# A minibinder for the UPF0122 protein DIU84_01775

The target is UPF0122 protein DIU84_01775, from a Bacillota bacterium.

Target sequence: MVERRVHLALLYDFYGPLLTDRQRRFIELHYHQDWSLGEIAAAFGISRQAVHDLVRRAVAALEEYEARLGLVRRYRRQREAVDSLARCLDQSQQLLAAWQERGDPEDLRRLRLSLRRGRRLAQRLLREV

Starting binder, 63 residues: MSLKERLLEAIKRLARYSKRFGGDPKEVFKEIFAVMKKHVDDDEEEIYKELAKEFFDELNKES

Folding the sequences together gives this model.
Amino acid sequence: MVERRVHLALLYDFYGPLLTDRQRRFIELHYHQDWSLGEIAAAFGISRQAVHDLVRRAVAALEEYEARLGLVRRYRRQREAVDSLARCLDQSQQLLAAWQERGDPEDLRRLRLSLRRGRRLAQRLLREV
Amino acid sequence: MSLKERLLEAIKRLARYSKRFGGDPKEVFKEIFAVMKKHVDDDEEEIYKELAKEFFDELNKES
Repeated sequence: MVERRVHLALLYDFYGPLLTDRQRRFIELHYHQDWSLGEIAAAFGISRQAVHDLVRRAVAALEEYEARLGLVRRYRRQREAVDSLARCLDQSQQLLAAWQERGDPEDLRRLRLSLRRGRRLAQRLLREV
Repeated sequence: MSLKERLLEAIKRLARYSKRFGGDPKEVFKEIFAVMKKHVDDDEEEIYKELAKEFFDELNKES
């Protein structure tokens, strides 16, 4: 449920400018401002079914842009890899500090593994370019 | 900003973004246009034909 709203928000960020003014307004009212379809219908003087059909077509257009272009999928994949690399670097800094303070060989071993994982993530990012 | 101007800027922005991943700007426009034709009313079709001409004219001048 939350995942679907995040997905729609990304679709709208990427492809929303390609929609008509009416389509954009109804998506913003319904999904971003939590207006019901009935409230939109009353405000614009049209039937609830007409609002529903317009919102459905707008969402379908957004999904079709993504099916053809895949830009949201590429953005998510790149962001996830960068986030994972950042976590590896943070973990490596913490392990280095712990090893410098206590000298525990286990912390040094875990640091080496964390750096190897980070290098693999960076190599994956470079191959996708 | 007019509808035509907004659409042209949006298409250019998406084409530039796609190019970072090896995308071809001409193919990006063709895909966007194909979707637009499916989801817009007939009375808006002439605007999209003008967008195609304007986008490719600008793309050719940039090369």

All structures and binding changes here are computed predictions, not measurements.

## Along the binder's first and second helices

How does V28→L + H39→W change binding to the target? It leaves predicted binding about as is. On the binder's second helix, L28 touches target L69 just as valine does. W39 keeps the histidine's contacts with target A60 and A61 and its hydrogen bond to E64, and also reaches R57. There seems to be room for larger side chains here, but the starting binder remains the baseline.

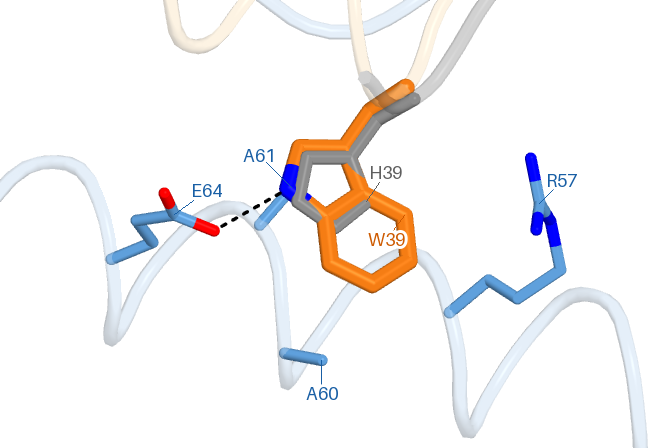
H39→W beside target R57, A60, A61 and E64, with the old side chain gray, the new one orange and target residues blue. Dashes in these pictures mark polar contacts in a single prediction; the discussion ignores those that don't recur across predictions.

Does L14→K + K38→Y help or hurt? It hurts badly in the prediction, leaving no reliable bound structure. Binder L14, on the first helix, sits among target F14, Y15, L18 and L71, a greasy setting that probably cannot accommodate a charge. Binder K38 forms a salt bridge with target E64, which tyrosine cannot do. Either replacement could be responsible.

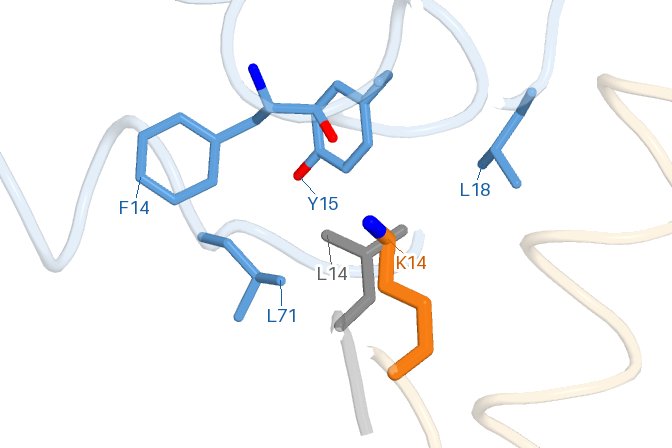
L14→K, laid onto the baseline's pose, with target F14, Y15, L18 and L71.

Is there any binding benefit from Y17→H + A34→N + V35→I? None; the set is a large predicted liability. Binder Y17 lies against target F14 and L71, whereas the smaller histidine keeps only L71. Binder I35 trades valine's contact with target R68 for A61, and N34 loses alanine's faint touch on R68. Binder E31 and I32 also leave target L69, suggesting that the packing shifts more widely.

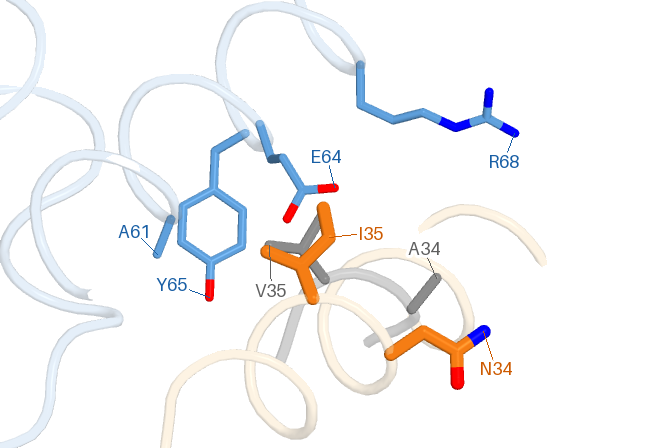
V35→I + A34→N with target A61, E64, Y65 and R68.

Is binding tighter or looser after E31→R + E44→D? Much looser, by prediction, and the binder finds no dependable placement. Binder E31 rests on target R68 and L69 and forms a salt bridge with R68, so arginine would turn attraction into repulsion. Since E44, on the third helix, only grazes target T20, the charge reversal is the likelier culprit.

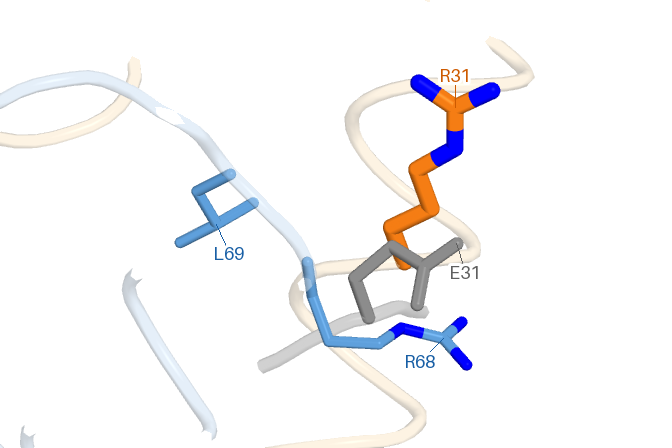
E31→R with target R68 and L69.

## Around target P17 and L18

Is this binder improved by A10→E + L14→F + F21→W? It appears not; predicted binding worsens sharply. Binder E10 still meets target P17, but brings a charge to a nonpolar ring. The phenylalanine at binder position 14 gains target L69 and loses target F14, while W21 adds target L71 to the existing R74 contact. The contacts alone do not explain so large a drop.

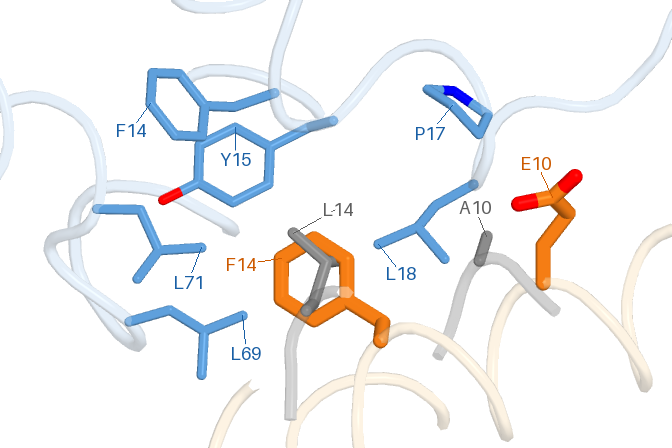
L14→F + A10→E with target F14, Y15, P17, L18, L69 and L71.

Is binding gained or reduced with A10→M + I32→V? Greatly reduced, the model predicts. Where alanine touches only target P17, M10 extends to Y15 and L18, and binder L14 loses target F14, Y15 and L18. The shorter V32 keeps target L18 and Y65 but misses L69. One reading is that methionine crowds out a well-seated leucine while valine underfills its space.

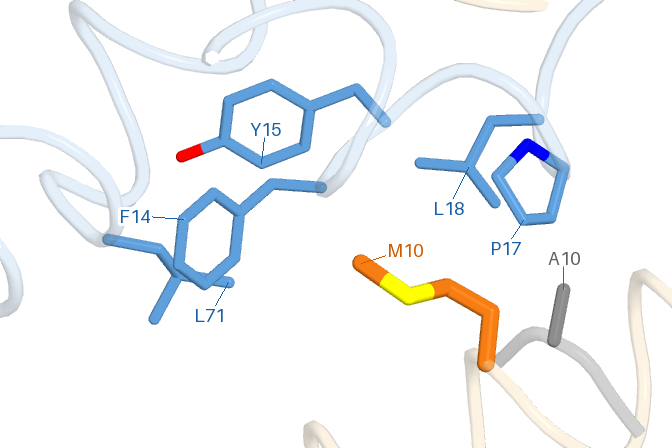
A10→M with target F14, Y15, P17, L18 and L71.

What does L7→V + V35→R do to binding? It severely erodes predicted binding, and no convincing complex emerges. Binder L7 touches target L18, which valine may be too short to reach. Binder V35 fits against target E64, Y65 and R68. An arginine there might pair with E64, but it would also put bulk and positive charge beside R68.

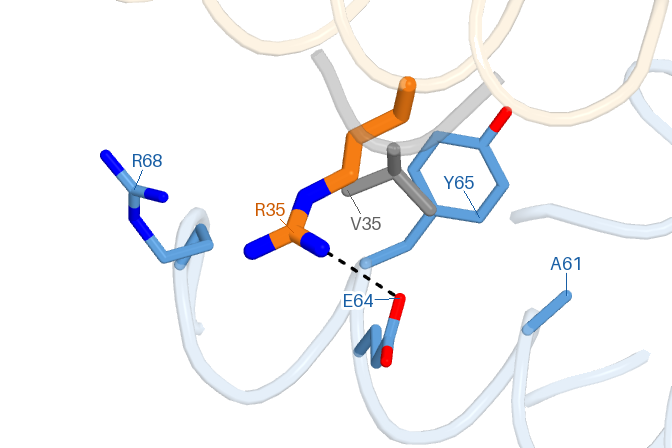
V35→R with target A61, E64, Y65 and R68.

Does R6→L + L7→F + Y17→A help or hurt? It hurts greatly in the model, which cannot settle on a bound arrangement. Binder R6 hydrogen-bonds to the backbone of target P17 and L19 and forms a salt bridge with D21; leucine's side chain can do neither. Alanine removes the binder's ring from target F14 and L71, and F7 adds bulk beside target L18. The blame cannot be divided among them.

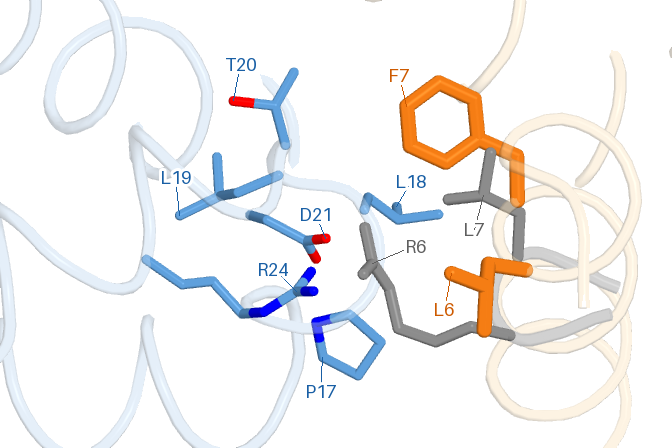
R6→L + L7→F with target P17, L18, L19, T20, D21 and R24.

Does any benefit come from I32→W + V35→L + M36→I? None; it is a heavy predicted liability, without a trustworthy complex. In the baseline, binder I32 and M36 both touch target L18, while I32 and V35 share target Y65. The replacements are all hydrophobic, so the trouble is presumably shape, with tryptophan perhaps too large for this closely fitted patch.

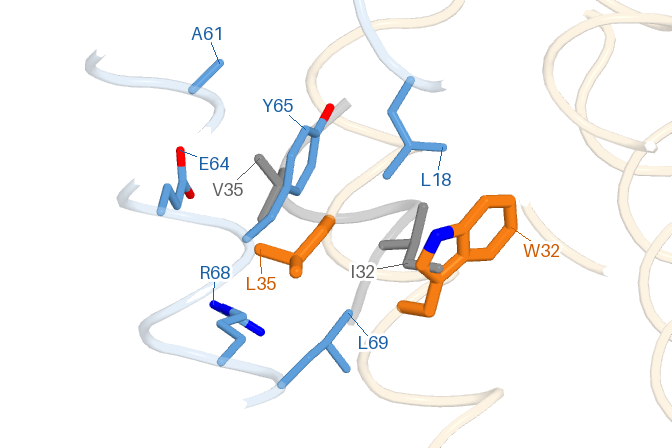
V35→L + I32→W with target L18, A61, E64, Y65, R68 and L69.

## The edges of the site

Tighter or looser binding after R13→F + H39→Y? Tighter, according to the prediction, and this design becomes the baseline. Binder R13 only brushes target P17, whereas F13 settles against target F14. Binder Y39 keeps the A60 and A61 contacts and the E64 hydrogen bond, and adds packing on E64 and backbone hydrogen bonds with target Q23 and R57. A ring with a polar tip plausibly suits this mixed surface, though either replacement may supply the gain.

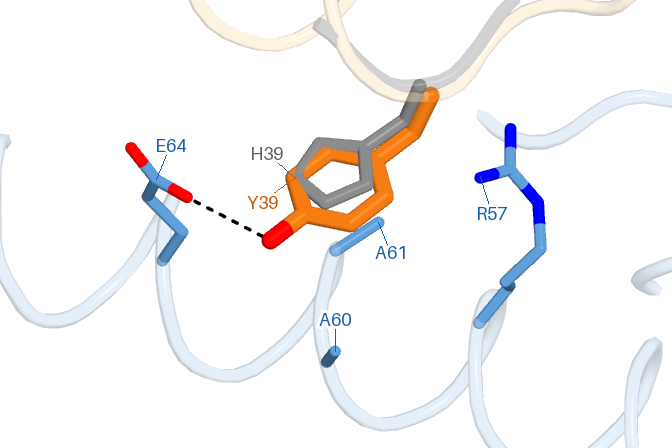
H39→Y with target R57, A60, A61 and E64.

Is the new baseline improved by Y17→H + R20→W + I32→E? It appears not; predicted binding falls steeply, and the placement becomes uncertain. Binder R20 hardly reaches target E128, so it has little contact to lose. Histidine again shrinks the ring facing target F14 and L71. Probably more costly, E32 puts a carboxylate where isoleucine nestles against target L18 and Y65.

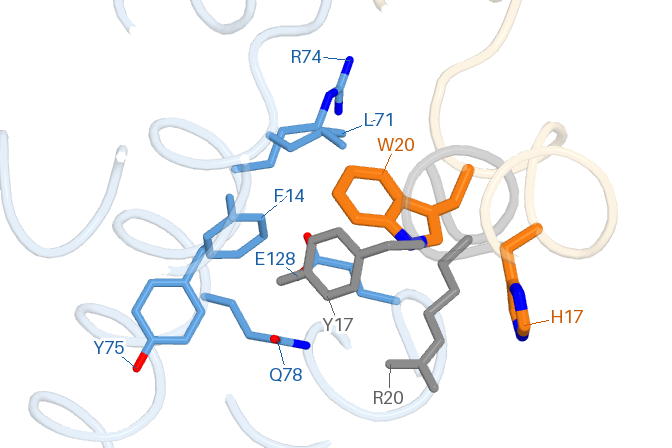
Y17→H + R20→W, laid onto the baseline's pose, with target F14, L71, R74, Y75, Q78 and E128.

Is binding gained or reduced with F21→L + V40→Y? Reduced, in the model. In the loop after the binder's second helix, V40 just skims target R57, whereas Y40 touches target L18 and L19 and hydrogen-bonds to the L18 backbone and Y65. Binder L21 stays on target R74 and adds a backbone hydrogen bond, but lacks a ring to lay against the arginine. That change, or the lost contacts of binder F13 with target F14 and binder V28 with target L69, may outweigh the additions.

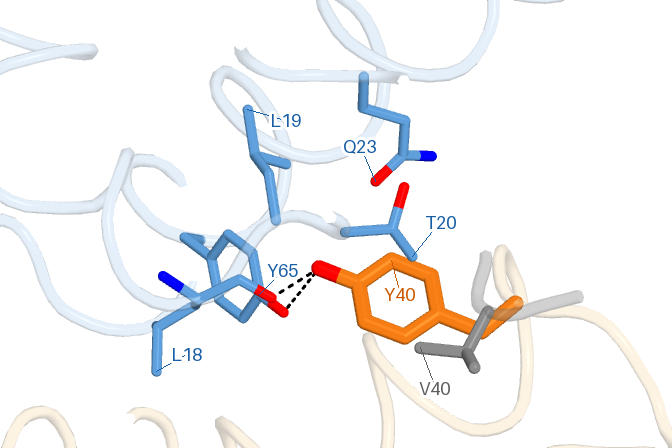
V40→Y with target L18, L19, T20, Q23 and Y65.

## The faces toward target L18, R68 and R74

How does S18→D + F21→L + V28→I alter binding? It strongly erodes predicted binding. Binder S18 sits against target L71, while aspartate makes only glancing contact with L71 and R74, perhaps because its charge suits the leucine poorly. Binder L21 and I28 retain target R74 and L69 respectively, but binder F13 and L14 both lose target F14, so the disturbance seems to spread along the first helix.

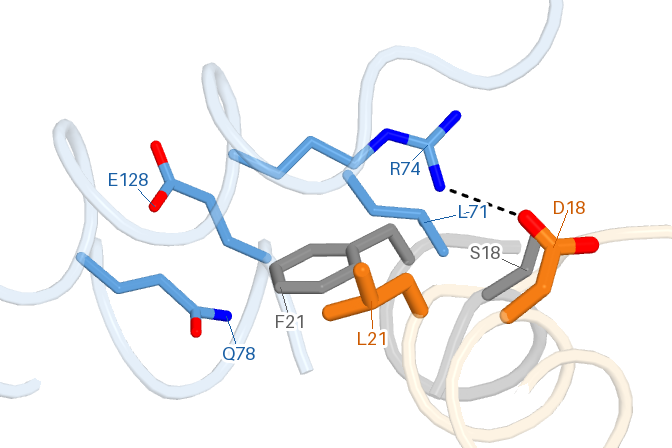
F21→L + S18→D with target L71, R74, Q78 and E128.

Does F21→L + M36→L help or hurt? It hurts a great deal in the prediction, with no reliable docking. The binder gives up its ring on target R74 and swaps the flexible methionine against target L18 for a branched side chain. Every design carrying F21→L has fared worse, which casts suspicion on it, although it never appears alone.

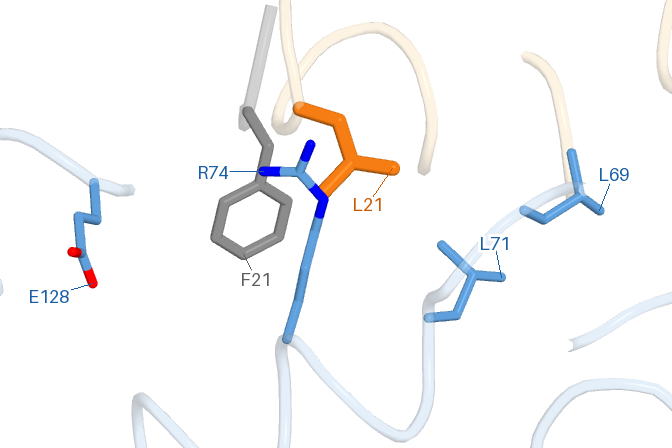
F21→L with target L69, L71, R74 and E128.

Any binding benefit from L7→A + E31→N + A34→I? None; this is a major predicted liability, and the complex is poorly defined. Alanine would withdraw binder position 7 from target L18, and neutral N31 cannot keep the salt bridge to target R68. Binder I34 also adds bulk where alanine scarcely meets R68. Both hydrophobic cover and charge pairing probably suffer.

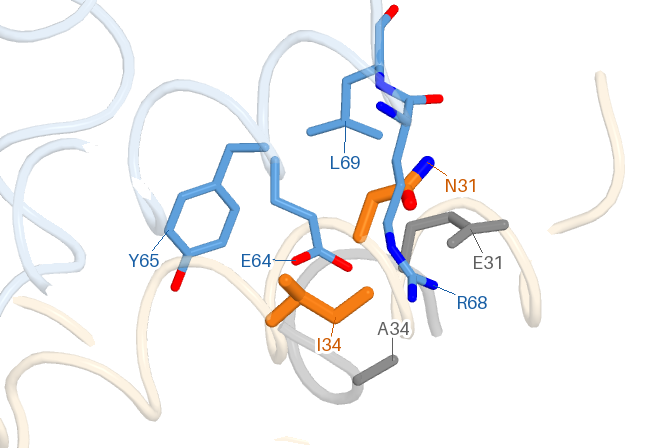
E31→N + A34→I, laid onto the baseline's pose, with target E64, Y65, R68 and L69.

Is binding tighter or looser after G23→E + V40→Y + F55→I? Tighter, as modelled, and these replacements join the baseline. In the loop after the binder's first helix, G23 has no lasting target contact, but E23 forms a salt bridge with target R74. Binder Y40 trades valine's faint R57 contact for packing on target T20 and a hydrogen bond to the L18 backbone. Position 55 stays off the interface, and binder F21 gains target L71.

Binder F13 and V28 lose target F14 and L69 here too, so those losses alone are unlikely to explain the earlier setback with V40→Y. Tyrosine is evidently compatible with a predicted gain, but its own share is unknown.

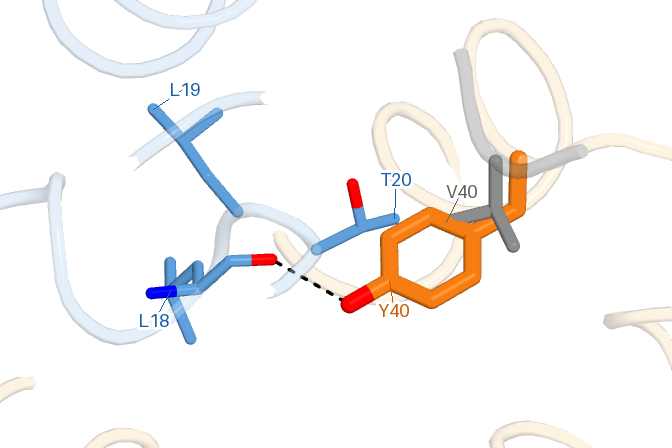
V40→Y with target L18, L19 and T20.

## What this target wants

The best design overall carries R13→F + G23→E + H39→Y + V40→Y + F55→I. It is predicted to bind better than the start, with a confidently modelled interface.

Final binder: MSLKERLLEAIKFLARYSKRFGEDPKEVFKEIFAVMKKYYDDDEEEIYKELAKEIFDELNKES

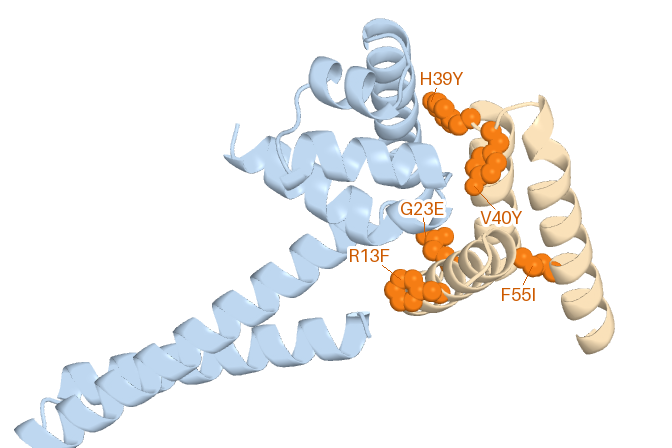
The whole final complex, with the target pale blue, the binder pale orange and side chains that differ from the start as orange spheres.

Because replacements come in groups, preferences at single positions are inferences. The predictions favor a closely fitted hydrophobic center: binder L7, L14, I32 and M36 around target L18, small A10 against P17, and compact V35 against Y65. They favor aromatic rings at binder Y17 and F21, covering target F14, L71 and R74.

Around that center, they favor matched charges: binder R6 with target D21, E23 with R74, E31 with R68, and K38 with E64. Tyrosines at binder positions 39 and 40 add packing and hydrogen bonds at the edge.

They disfavor charges at binder positions 10, 14, 32 and 35, loss of the acid at 31, smaller side chains at 7, 17 and 21, and reshaping of the center, even with other hydrophobic residues. The predicted gains come from leaving that center intact and building outward from its rim.